Our starting design is an antibody Fv modelled against a MarR family winged helix-turn-helix transcriptional regulator from Longimicrobium sp. Every structure and every effect on binding here comes from computational prediction, with nothing measured.

The target: MNEPVTRSVSLPVSPEQRAAVALGRVVHRTMYRMEQLLKPYGLTPTQYNVLRILNGAGAEGLCGTDIGGRLLSPVPDMTRLLDRMAEAGLLVRERDPRQRRLVRARLTDAGRQMLLDTTPVVDGLHKQQFRRFAPEQVEMLRSLLELFDDSESPAAA

The starting design: VH: QVQLQQSGPELVKPGASVKISCKASGYTFTDYLMNWVKQRPGQGLEWIGRIALDYEIANYSEKFKGKATLTADKSSSTAYMHLSSLTSVDSAVYFCARFALSKKAGLYIDYWGQGTSVTVSS VL: DILLTQSPAILSVSPGERVSLSCRASQSVSNNLHWYQQRTNGSPRPLIKYASTLVSGIPSRFSGSGSGTDFTLNINSVESEDIADYFCQQRKGVLSTFGAGTKLELK

Numbering runs sequentially along each chain, without an antibody scheme. The Fv sits on a mostly helical surface. Heavy Leu33, Leu101 and Leu107 gather around target Tyr41, heavy Tyr55 and Ile57 lie against target Leu125, and heavy Asp31 pairs with target Lys39. Heavy Ala105 makes a backbone hydrogen bond with target Ala88, while the light chain reaches target Asp109, Gln113, Asp117 and Pro120.

## Trial 1

With heavy Y55F and light R91K, predicted affinity increases. Heavy Phe55 keeps the tyrosine's contacts with target Arg33, Leu125 and Gln128 and adds Gln36 and Leu37, so the hydroxyl appears dispensable. Light Lys91 gives up a hydrogen bond to target Gln113 but still pairs with Asp117, as heavy Arg50 now does too. Either substitution could be responsible, and both enter the running best.

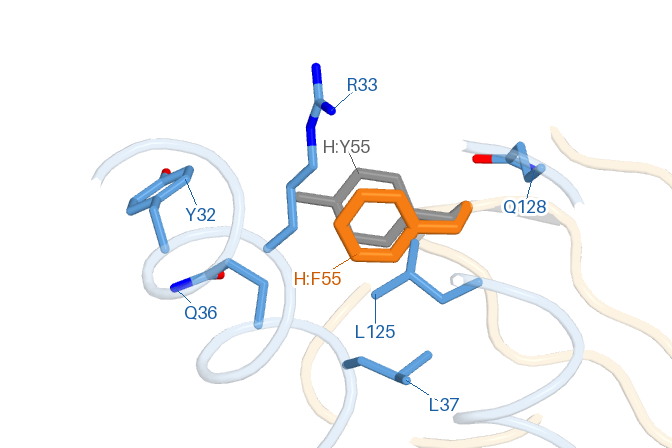
Heavy Y55F near target Arg33, Leu37 and Leu125, with the old side chain gray, the new one orange and target residues blue. Throughout, dashed lines are the polar contacts of just the one model drawn; the discussion ignores those that don't recur across predictions.

## Trial 2

Heavy T30M/I57V/G106L with light G93L sends computed binding sharply down. Previously, heavy Ile57 rested on target Val121, Gly124 and Leu125, and light Gly93 hydrogen-bonded to target Gln113. Leucine may crowd the glycine sites, but the variant cannot be placed reliably, so contacts cannot tell us the cause.

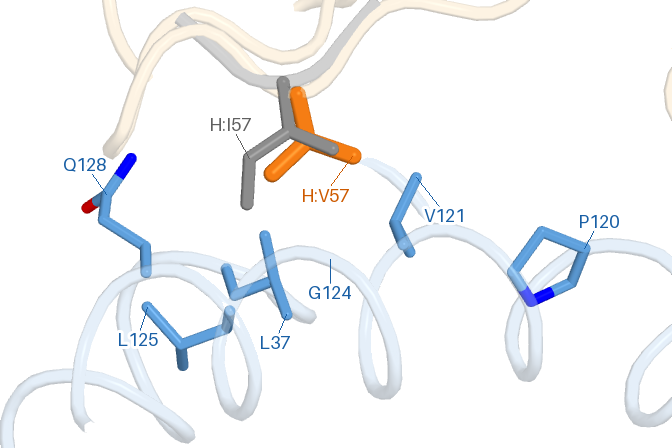
Heavy I57V near target Val121, Gly124 and Leu125, with the variant laid onto the earlier pose.

## Trial 3

For heavy D54I and light K92R, predicted binding is improved. Heavy Asp54 only grazed target Gln36, whereas isoleucine settles against both Gln36 and Leu37. Light residue 92 stays at the fringe of target Gln113. Added nonpolar packing is a plausible explanation, though it is not tested alone. We carry both forward.

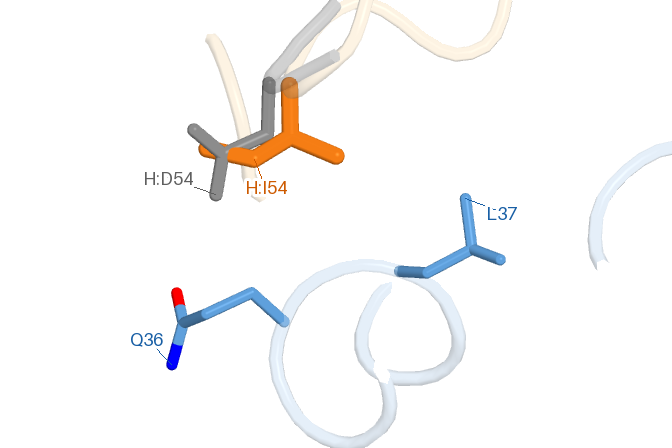
Heavy D54I beside target Gln36 and Leu37.

## Trial 4

Heavy Y32L/L107W with light G93K/V94Y is far inferior by the score. The larger side chains do reach more surface: heavy Trp107 extends from target Tyr41 to Met114 and Asp117, light Lys93 meets Leu116, and light Tyr94 meets Pro120. But heavy Ala105 loses its hold on target Ala88 and Leu90. Perhaps the added bulk displaces that loop.

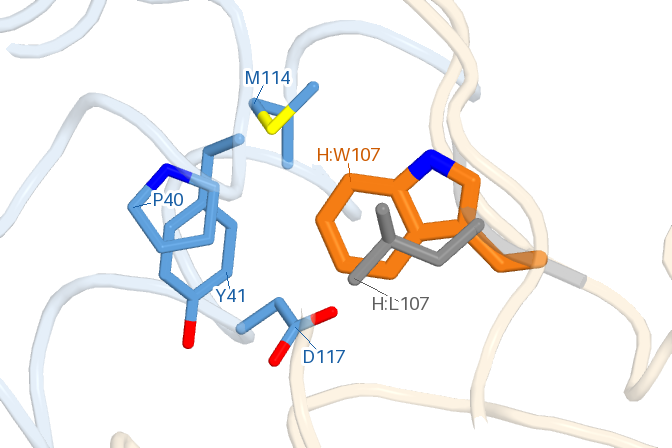
Heavy L107W near target Tyr41, Met114 and Asp117.

## Trial 5

Computed binding goes up with heavy A52H/I54E/F99L and light V29I. Where heavy Ala52 hardly reached the target, histidine lies against Leu37 and Pro40 and hydrogen-bonds to the Leu37 backbone. Heavy Glu54 surrenders the isoleucine's packing, and neither heavy Leu99 nor light Ile29 makes lasting contact. Elsewhere, heavy Ile57 gains target Gln128 and light Asn32 bonds to target Asp109. The histidine is an appealing explanation, but the credit belongs to the set, which joins the running best.

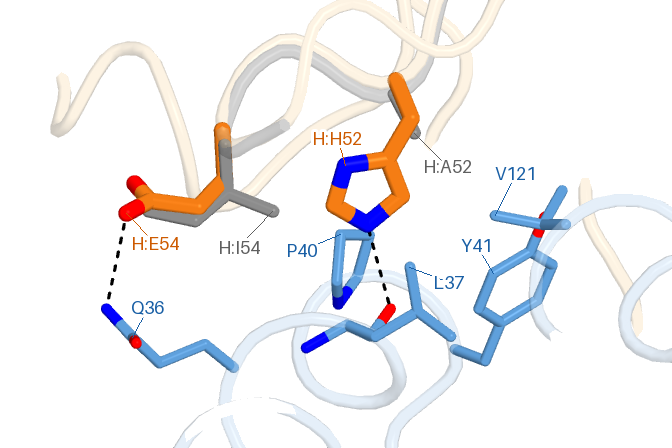
Heavy A52H/I54E near target Gln36, Leu37 and Pro40.

## Trial 6

Heavy L33M/L101Q leaves predicted binding essentially unchanged. Methionine covers target Pro40 and Tyr41 as leucine did. Heavy Gln101 keeps Tyr41 and adds hydrogen bonds to the backbone of target Lys39 and Pro40, which may merely repay the cost of taking an amide out of water. Neither substitution is kept.

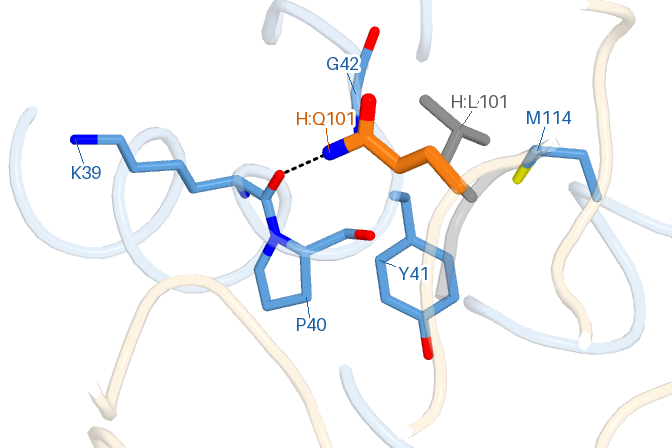
Heavy L101Q beside target Lys39, Pro40, Tyr41 and Gly42.

## Trial 7

With heavy D31G/F55E and light S30G/R92V, predicted affinity decreases steeply. Heavy Gly31 cannot form the salt bridge to target Lys39. Heavy Glu55 retains only Leu37 from the ring's broad footprint, and a charge probably suits that oily patch poorly. Light Val92 loses target Gln113. The whole pose shifts, so the blame is hard to divide.

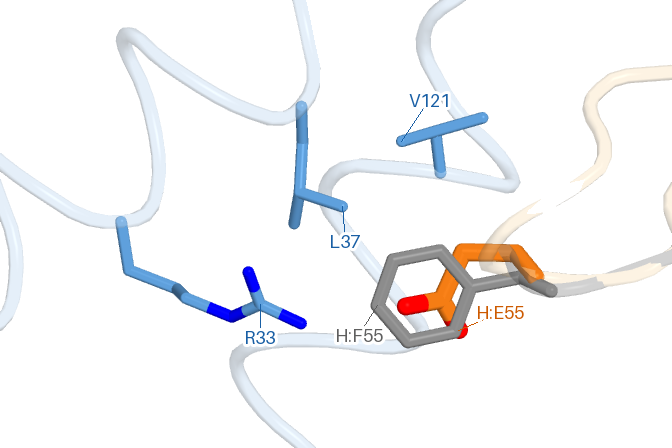
Heavy F55E near target Arg33, Leu37 and Val121, with the old binder laid onto the new pose.

## Trial 8

Heavy K104R with light V55M is predicted to be harmless, though no help. The arginine brushes the stretch around target Ala88 more widely than lysine did, but just as lightly, and light residue 55 has no persistent contact either way. Both seem peripheral, and the running best stands.

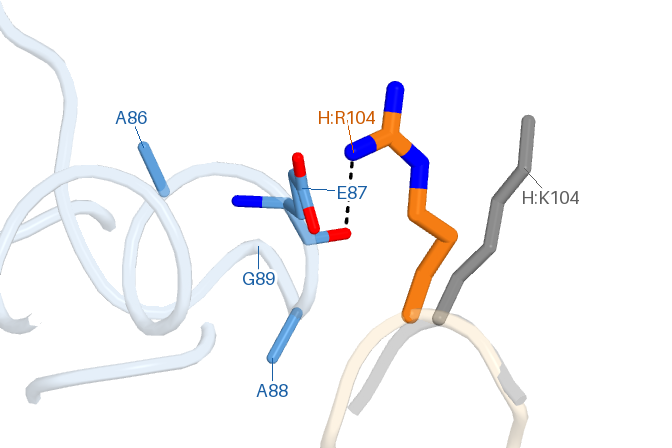
Heavy K104R near target Ala86, Glu87, Ala88 and Gly89.

## Trial 9

Predicted binding is reduced by heavy I57M/A105Y and light R92Y/V94F. Heavy Met57 lets go of target Gln128, and heavy Tyr105 keeps the backbone bond but trades Leu90 for Ala110. Light Tyr92 loosens from target Gln113, and light Phe94 keeps Pro120 without Asp117. Heavy Arg50 also loses its bond to target Tyr41. Several small misfits may be adding up.

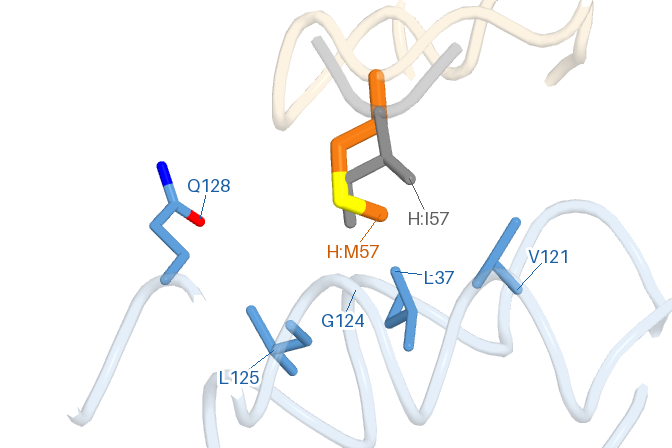
Heavy I57M against target Val121, Gly124, Leu125 and Gln128.

## Trial 10

Heavy R50L/F55I/L107K with light N32Q is predicted to be very harmful. Leucine cannot replace heavy Arg50's hydrogen bond to target Tyr41 or its salt bridge to Asp117. Heavy Ile55 touches Leu37 and Val121 but misses Arg33, Gln36 and Leu125. Heavy Lys107 still meets Tyr41, now bringing a charge among nonpolar neighbours, and light Gln32 drops the bond to Asp109. Any of these could contribute.

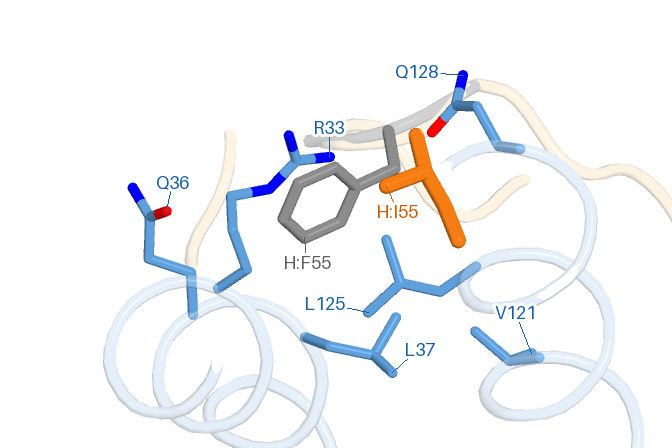
Heavy F55I near target Arg33, Leu37, Val121 and Leu125.

## Trial 11

For heavy F55V/L101E and light S30R/N32Y, computed binding goes down a long way. Light Arg30 gains a salt bridge to target Asp109, and light Tyr32 keeps the hydrogen bond there. However, heavy Val55 packs only against Leu37, heavy Glu101 leaves Tyr41, and the links from heavy Arg50 to Asp117 and heavy Ala105 to Ala88 break. Gains at the rim apparently cannot offset these losses.

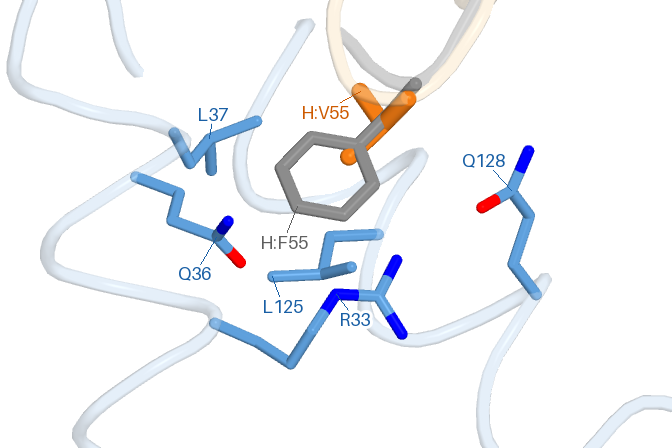
Heavy F55V near target Arg33, Gln36, Leu37 and Leu125.

## Trial 12

Under light S30Y/N32S, predicted binding is about the same. Light Tyr30 leans on target Asp109, which serine only skimmed, while light Ser32 forfeits the asparagine's hydrogen bond to it. The effects may cancel, or both may be small. We keep the running best.

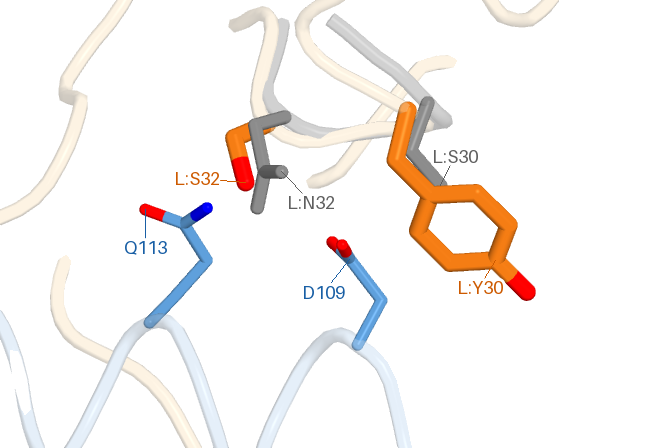
Light S30Y/N32S near target Asp109 and Gln113.

## Trial 13

Heavy E56G with light R92Q makes no real difference to predicted affinity. Heavy Glu56 had only a glancing contact with target Gln128, and glycine has none. Light Gln92 removes a positive charge near target Arg112 but also loosens from Gln113, possibly an even trade. Neither is carried forward.

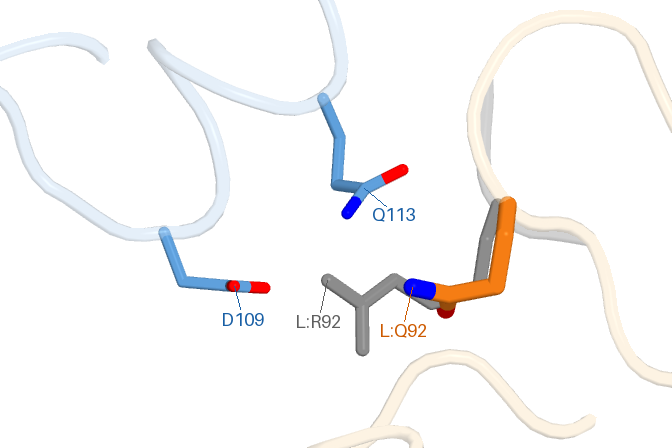
Light R92Q near target Asp109 and Gln113.

## Trial 14

Heavy R50I/E54Y/G106L/L107F is inferior by the score. Heavy Tyr54 gains packing on target Gln36 and heavy Phe107 adds Met114 to Tyr41, while heavy Leu106 finds no stable partner. Heavy Ile50 abandons both Tyr41 and Asp117. As in trial 10, losing the arginine's polar links is a likely cost, though again not an isolated one.

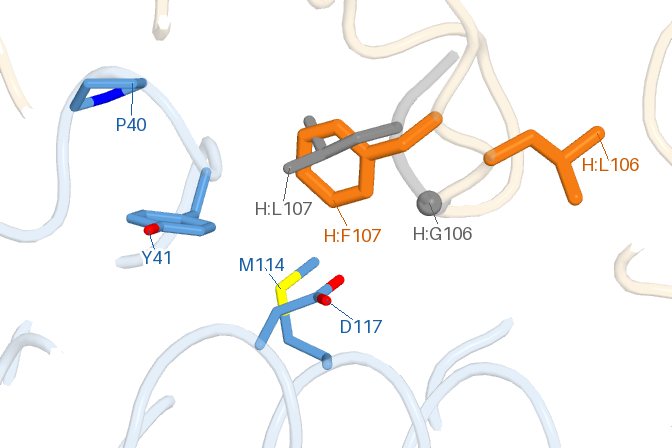
Heavy G106L/L107F near target Pro40, Tyr41, Met114 and Asp117.

## What the predictions favor

The best design overall comes from trial 5 and is far superior to the start by the score, with a confidently modelled interface. It carries heavy A52H/D54E/Y55F/F99L and light V29I/R91K/K92R.

Its sequence: VH: QVQLQQSGPELVKPGASVKISCKASGYTFTDYLMNWVKQRPGQGLEWIGRIHLEFEIANYSEKFKGKATLTADKSSSTAYMHLSSLTSVDSAVYFCARLALSKKAGLYIDYWGQGTSVTVSS VL: DILLTQSPAILSVSPGERVSLSCRASQSISNNLHWYQQRTNGSPRPLIKYASTLVSGIPSRFSGSGSGTDFTLNINSVESEDIADYFCQQKRGVLSTFGAGTKLELK

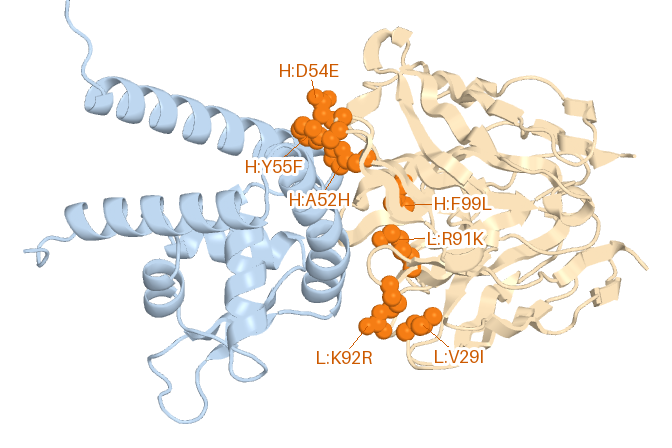
The whole final complex, with the target pale blue, the binder pale orange and side chains that differ from the start as orange spheres.

Since substitutions always came in groups, our lessons are inferences. The predictions favor an aromatic ring at heavy 55 and isoleucine at heavy 57 over the patch formed by target Leu37, Val121 and Leu125, with histidine at heavy 52 reaching the Leu37 backbone. Around target Tyr41 they favor medium-sized, uncharged side chains at heavy 33, 101 and 107.

Complementary charges complete the predicted interface: arginine at heavy 50 and lysine at light 91 for target Asp117, and aspartate at heavy 31 for target Lys39. Heavy Ala105 holds target Ala88 through its backbone, and light Gly93 and Val94 fit against target Gln113 and Pro120. Heavy 56 and 104 and light 30, 32 and 92 tolerate some variation.

What the predictions suggest avoiding is replacing the ring at heavy 55 with a smaller or charged side chain, making heavy 50 nonpolar, placing charge at heavy 101 or 107, or adding bulk at heavy 105 to 107 and light 93 and 94, even where that bulk touches more of the target.